# Substitutions in a minibinder against a DUF4902 domain-containing protein

The binder covers a stretch of β-sheet, together with neighbouring loops and one side of a helix, on a DUF4902 domain-containing protein from *Sphaerotilus*. This surface mixes acidic, small polar and aromatic side chains.

The target sequence, possibly one domain of the protein, is: MSSETLRTALHEARLLGADRPWTPPTPATEAEAERLLALLATEPAWPPGEIEVQPDGAIHLGWEAGERGWVTLSVDGHALLTHSAVIDGDEYTLAEPWDGRSLTDWAAEVLRRLWAQPAQPGRTGDSPGAQPKAT

The starting minibinder, with 66 residues and two main helices, is: SNLTEAEKKAIRDKVADQQLEAFEEMQRLLAEAMKNGDGKSVVVSIDHSAKKEFRRLLRIYRAASQ

Co-folded model of the target and the binder:
Amino acid sequence: MSSETLRTALHEARLLGADRPWTPPTPATEAEAERLLALLATEPAWPPGEIEVQPDGAIHLGWEAGERGWVTLSVDGHALLTHSAVIDGDEYTLAEPWDGRSLTDWAAEVLRRLWAQPAQPGRTGDSPGAQPKAT
Amino acid sequence: SNLTEAEKKAIRDKVADQQLEAFEEMQRLLAEAMKNGDGKSVVVSIDHSAKKEFRRLLRIYRAASQ
Repeated sequence: MSSETLRTALHEARLLGADRPWTPPTPATEAEAERLLALLATEPAWPPGEIEVQPDGAIHLGWEAGERGWVTLSVDGHALLTHSAVIDGDEYTLAEPWDGRSLTDWAAEVLRRLWAQPAQPGRTGDSPGAQPKAT
Repeated sequence: SNLTEAEKKAIRDKVADQQLEAFEEMQRLLAEAMKNGDGKSVVVSIDHSAKKEFRRLLRIYRAASQ
């Protein structure tokens, strides 16, 4: 399941876009998507739940975490990494310049927030004797 | 699981129509977020019903294609 590949998403997009004004991804967009997947392969968020080709040729990677929310990362071949997310009721979107060497700051941050354990109301006090102290 | 080619095309067309609607909604939200250009990820109110419907139809299409 984790390796529903970019090739499968590209094939599916050709079927969905047949007879429609769809723009196929450019080779630059495909290369950026491959690079992004390679960077994510070592992340706790691996794998994305969805790989979706968009009507304008952008490629989206998506994660859903039930009622906590979701994250989408997008590449479009123009050296930008775009995120759109809802996490615990907070909404995020930004396009960041991207060199392909690492996740951008906000892409990494929204993924970290989606997977972060939220504080649990009845359990925030820890077990007795586990109270943190300044060292 | 024994759908005619016409039935498969009808499902595919519904999926593609919903993907276009979801795409247009996401483009609108991004444009609104970029208007404020304040250097942080912009918090906007998002209605994701179109994206949820697209994903529901896509799952039906994938199941029908097996």

All structures and effects on binding described here are computed, and none has been checked by experiment. Each mutant derives from the best design so far, the incumbent, and is compared with it.

## D13M, V15F and V43E

Binder Asp13 and Val15 lie in helix 1, and Val43 in helix 2. Their contacts are unknown because the starting design cannot be placed reliably on the target. The predicted effect of the three substitutions is negative, and placement remains too uncertain to show why.

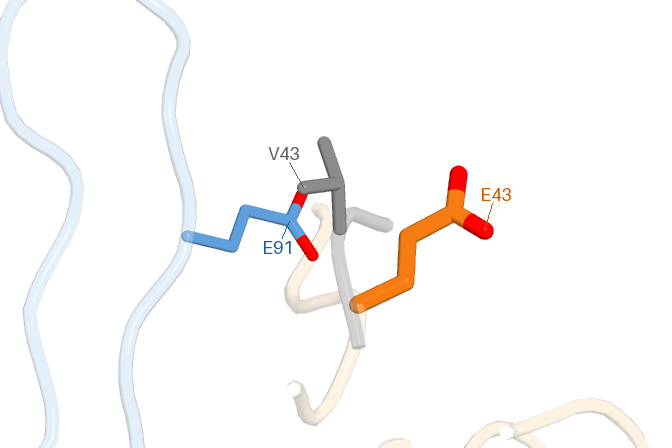
V43E near target Glu91, with the old binder laid onto the new pose, the old side chain gray, the new one orange and target residues blue. Throughout, dashed lines are the polar contacts of just the one model drawn; the discussion ignores those that don't recur across predictions.

## F23W

This substitution enlarges binder Phe23, a helix 1 residue with no assignable partner. Predicted binding is essentially unchanged. No dependable binding mode emerges, and the starting design remains the incumbent.

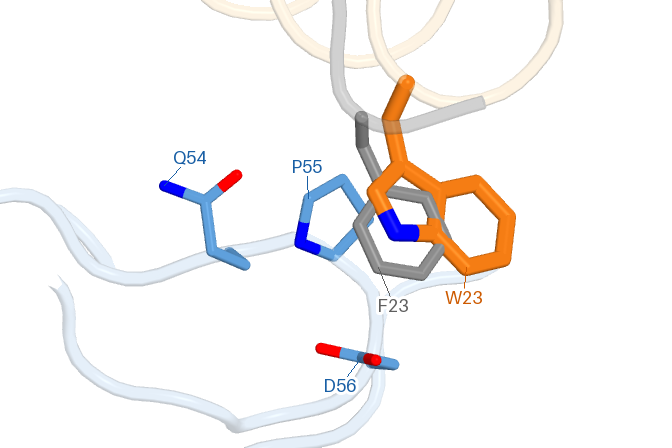
F23W beside target Gln54, Pro55 and Asp56.

## A16D, Q19D and F54D

Aspartate replaces binder Ala16 and Gln19 in helix 1 and Phe54 in helix 2. The mutant is expected to be a weaker binder. Extra negative charge may suit an acidic target poorly, although no reliable complex supports this inference.

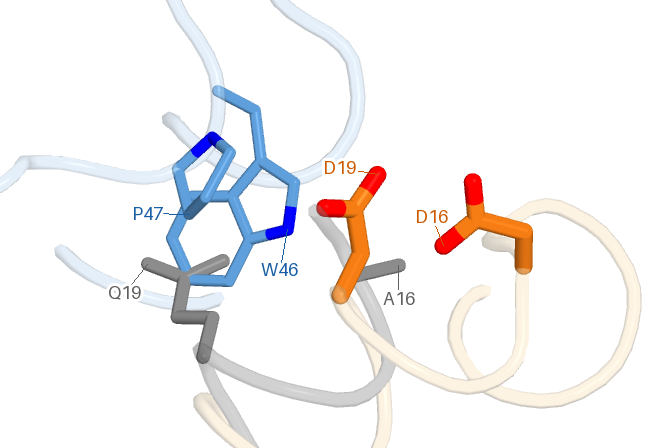
Q19D and A16D with target Trp46 and Pro47, the old binder superposed on the new pose.

## D13S, V15T and D17E

In binder helix 1, Asp13 and Val15 give way to hydroxyl-bearing residues, and Asp17 is lengthened. The combination is predicted to impair binding. The complex is still undefined, so contacts offer no explanation.

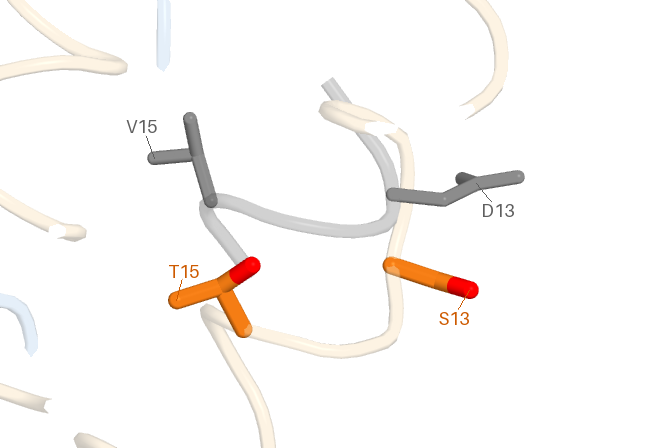
D13S and V15T, with the old binder superposed on the new pose and no target residue close enough to draw.

## D13E

Binder Asp13 gains a methylene group while keeping its charge. The predicted effect is about neutral. Docking remains uncertain, and the substitution is not retained.

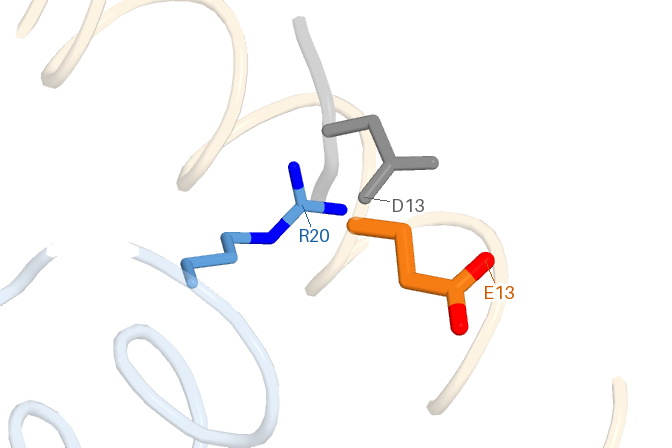
D13E beside target Arg20.

## L58S

A small polar serine replaces hydrophobic Leu58 in binder helix 2. The modelled interface improves greatly, and this mutant becomes the incumbent. The binder now adopts a well-defined position, with Ser58 resting against target Glu52 and hydrogen bonding to it. A hydroxyl probably suits this carboxylate better than leucine's bulkier hydrocarbon does.

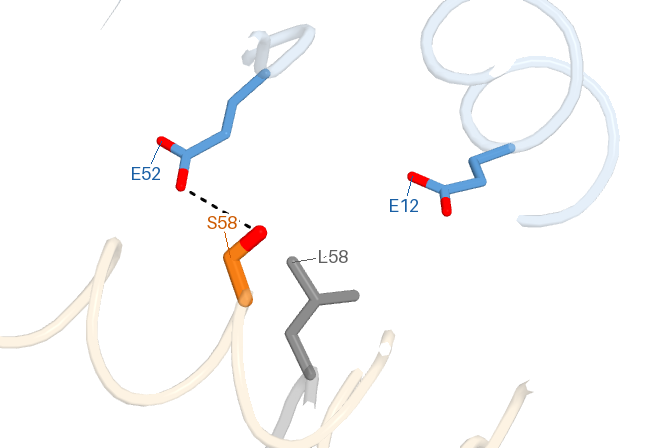
L58S with target Glu12 and Glu52.

## D17E, F23W and A31E

In helix 1 of the incumbent, Asp17 forms a salt bridge with target Arg20, Phe23 lies against target Pro55 and Asp56, and Ala31 has no lasting partner. Substituting all three has a negative predicted effect. Trp23 keeps the loop contacts, but neither glutamate engages the target steadily. The binder shifts, and its Asp13 also releases Arg20; the lost salt bridges may outweigh the hydrogen bonds gained elsewhere.

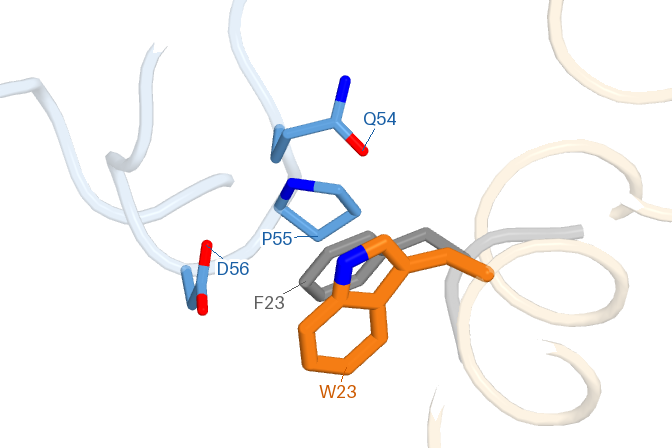
F23W against target Gln54, Pro55 and Asp56.

## V42E, D47Y and S58L

In binder helix 2, Val42 makes no stable contact, while Asp47 and Ser58 hydrogen bond to target Ser84 and Glu52, respectively. With these substitutions, the modelled interface deteriorates. Tyr47 lies across the sheet and bonds to target His60, but the restored Leu58 only grazes the target. Loss of the serine's hydrogen bond is a plausible cause, though it is not isolated here.

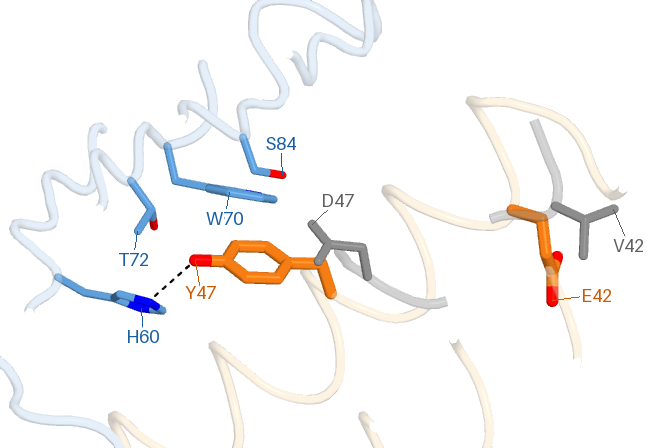
D47Y and V42E with target His60, Trp70, Thr72 and Ser84.

## F23W revisited

Tryptophan alone now replaces binder Phe23, which touches target Pro55 and Asp56. The mutant is expected to be a much weaker binder. The indole also reaches target Gln54, but the binder moves, losing contacts with target Pro21, Glu91 and, through Asp47, Ser84. In this background, the larger ring seems to be accommodated at the expense of other sites.

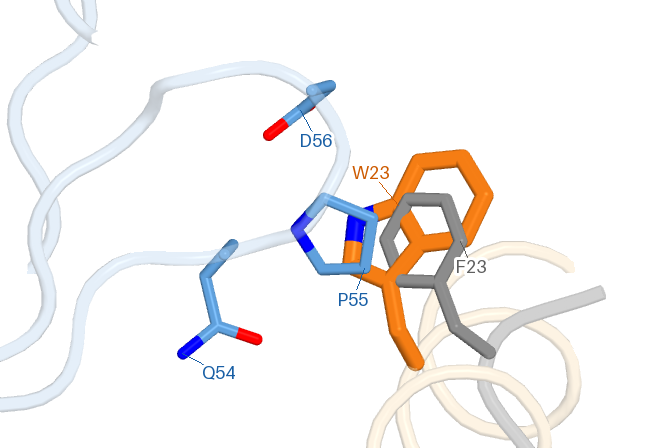
F23W alongside target Gln54, Pro55 and Asp56.

## A16R

Binder Ala16, which sits against target Arg20, becomes arginine. The predicted effect is strongly negative, and the binder loses its defined position. Crowding or charge repulsion near Arg20 may be responsible, at least with the rest of the binder unchanged.

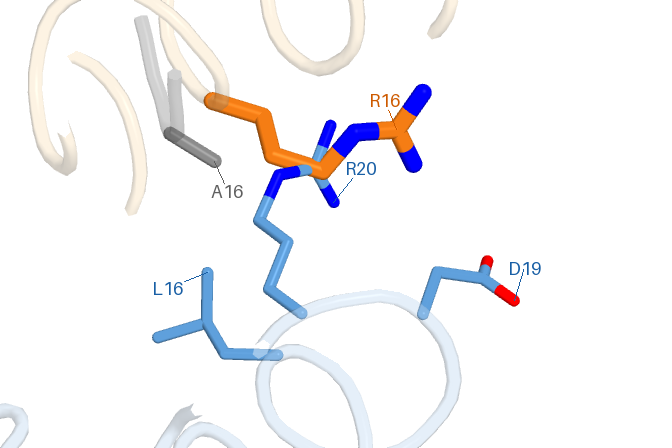
A16R overlaid on the earlier pose, with target Leu16, Asp19 and Arg20.

## D17E

This mutant only lengthens binder Asp17, the salt-bridge partner of target Arg20. It is predicted to impair binding. Glu17 finds no steady partner and the binder shifts, suggesting that the bridge depends on side-chain length as well as charge.

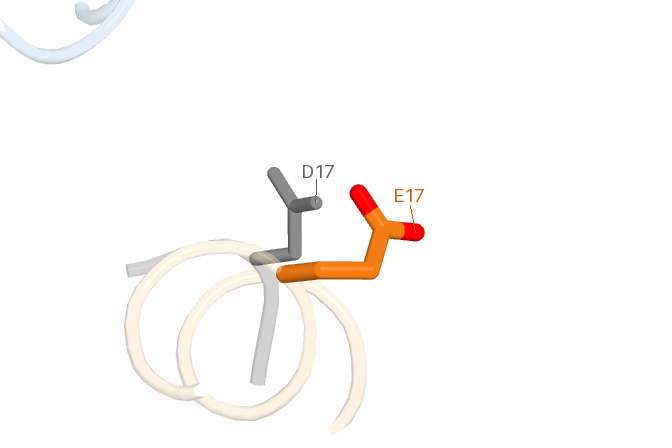
D17E, with the old binder laid onto the new pose and no target residue near enough to show.

## F23G, H48N and K51L

Binder Phe23 touches the target's Pro55 loop, while His48 and Lys51 both contact target Trp70. His48 also hydrogen bonds to target Ser84 and the backbone of Ala85 and Tyr92. Replacing all three makes the modelled interface deteriorate sharply. No reliable complex remains, probably because both helices lose packing at once.

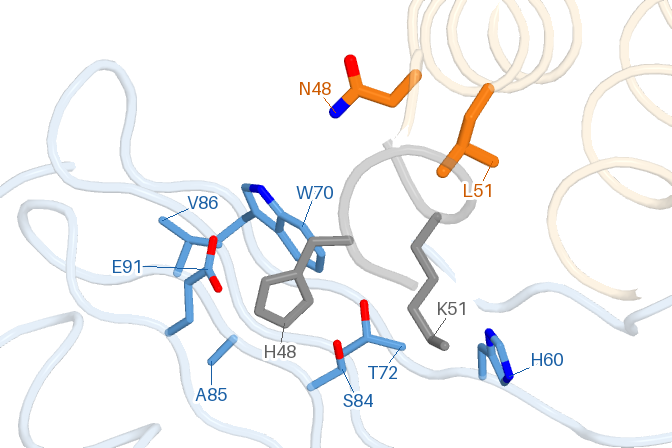
H48N and K51L overlaid on the earlier pose, with target residues including Trp70, Ser84 and Glu91.

## K51D, R55Q and S58D

Binder Lys51 contacts target Trp70 and Ser84, Arg55 pairs with target Glu64, and Ser58 bonds to target Glu52. Together, their substitutions are predicted to impair binding severely. The binder no longer docks convincingly, plausibly because it loses two positive charges and gains two negative ones opposite an acidic patch.

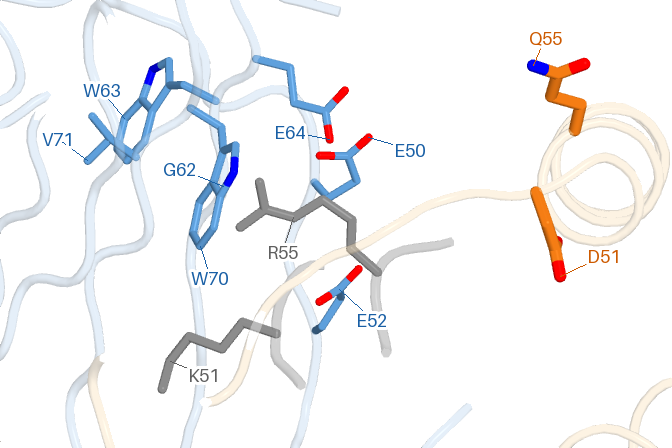
R55Q and K51D overlaid on the earlier pose, with target residues including Glu50, Glu52, Glu64 and Trp70.

## K51R

Arginine replaces binder Lys51, preserving the charge next to target Trp70 and Ser84. A weaker binder is expected. Arg51 keeps both neighbours, reaches target Thr72 and hydrogen bonds to target His60, so the contacts do not explain the decline.

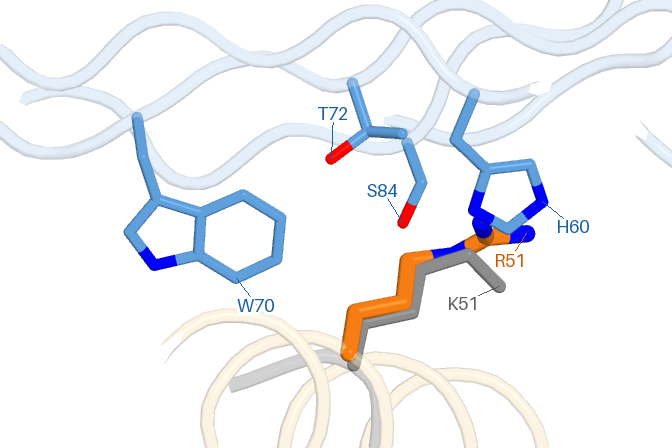
K51R among target His60, Trp70, Thr72 and Ser84.

## L20Y

Binder Leu20, which spans target Pro21 and Pro55, becomes tyrosine. The predicted effect is negative. Tyr20 touches only Pro21, suggesting that a flat ring fits between the two loops less well than a branched aliphatic chain.

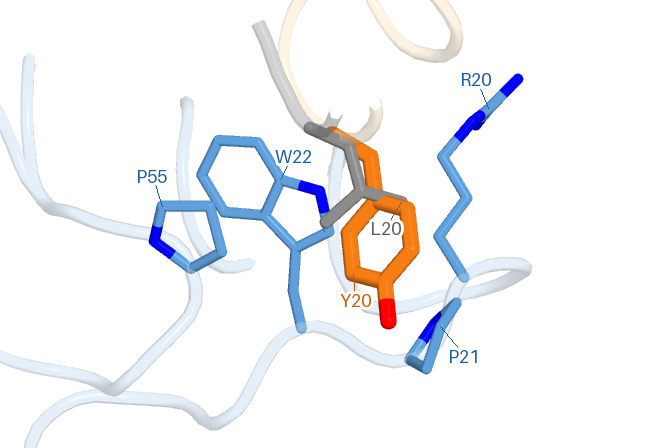
L20Y with target Arg20, Pro21, Trp22 and Pro55.

## D17R, Q19R and Y61N

Binder Asp17, Gln19 and Tyr61 contact target Arg20, Trp22 and Leu16, respectively. On their replacement, the modelled interface deteriorates markedly, leaving no trustworthy arrangement. Charge reversal opposite Arg20 is a likely contributor, but cannot be separated from the other substitutions.

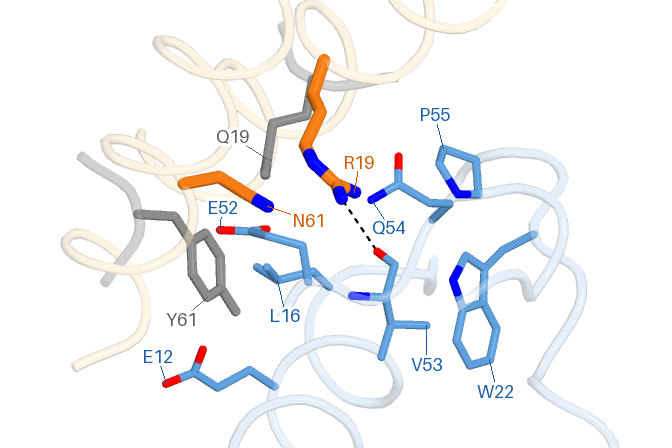
Q19R and Y61N with target residues including Glu12, Leu16 and Trp22.

## R62H

Binder Arg62, late in helix 2, forms a salt bridge with target Glu12 and a hydrogen bond to the backbone of target Ile51. Histidine here is predicted to impair binding greatly. The placement becomes uncertain, probably because a shorter, mostly neutral side chain cannot sustain these interactions.

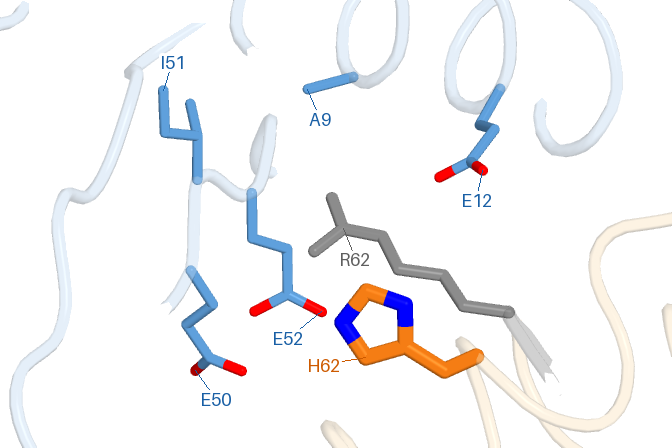
R62H with target Ala9, Glu12, Glu50, Ile51 and Glu52.

## A16R, F23W and A50Y

Binder Ala16 touches target Arg20, Phe23 meets target Pro55 and Asp56, and Ala50 in helix 2 has no steady partner. The predicted effect of the three substitutions is positive, and the mutant becomes the incumbent.

Arg16 lies against target Leu16 and Arg20, Trp23 keeps the loop contacts, and Tyr50 adds a hydrogen bond to target Gln54. Because A16R and F23W are each strongly unfavourable alone in the previous incumbent, their effects appear to depend on context. Tyr50 may stabilize an arrangement that accommodates both, but no mutant isolates it.

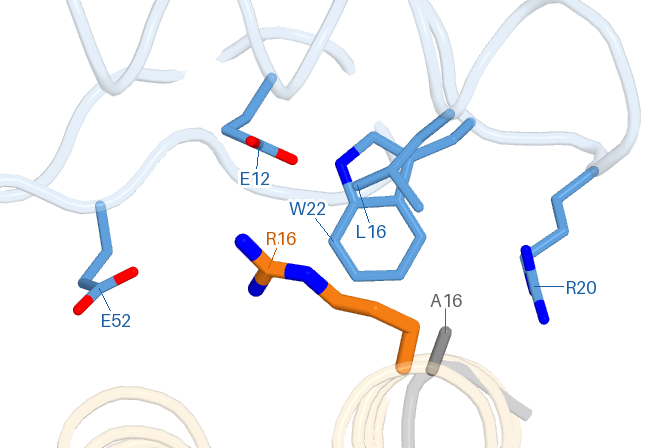
A16R with target residues including Leu16, Arg20 and Trp22.

## H48D

Binder His48 now rests against target Trp70 and Glu91 and hydrogen bonds to target Thr93 and the Tyr92 backbone. The aspartate mutant is expected to be a far weaker binder. It has no dependable position, plausibly because it removes the ring beside Trp70 and brings a negative charge close to Glu91.

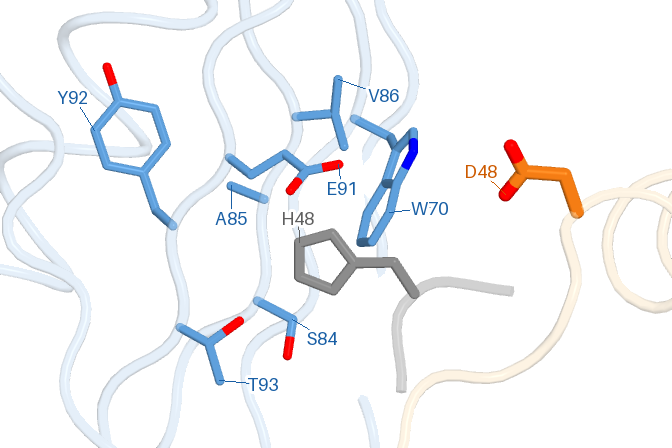
H48D overlaid on the earlier pose, with target residues including Trp70, Glu91, Tyr92 and Thr93.

## What the target wants from a binder

The best design carries L58S, A16R, F23W and A50Y. Its interface is modelled with confidence, and it is predicted to bind far better than the start.

Its sequence is: SNLTEAEKKAIRDKVRDQQLEAWEEMQRLLAEAMKNGDGKSVVVSIDHSYKKEFRRLSRIYRAASQ

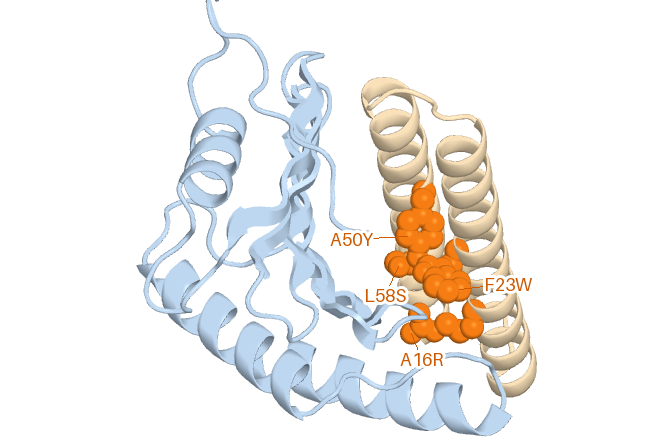
The final complex, with the target pale blue, the binder pale orange and side chains that differ from the start as orange spheres.

Along binder helix 2, the predictions favor a small hydroxyl at position 58 for target Glu52, surrounded by arginines at 55, 59 and 62 that together pair with target Glu50, Glu52 and Glu64. Binder His48 and Lys51 cover target Trp70, with lysine preferred to arginine at 51.

Along helix 1, they favor a short acid at position 17 for target Arg20, leucine at 20 between the target prolines, and an aromatic ring at 23. Binder Arg16 and Trp23 are supported only as a set with Tyr50.

The predictions argue against acidic residues at binder position 48 or facing the target's glutamates, leucine at 58, and histidine at 62. Even charge-preserving substitutions can weaken the modelled interface, so side chains appear to need the appropriate reach and shape as well as a complementary charge.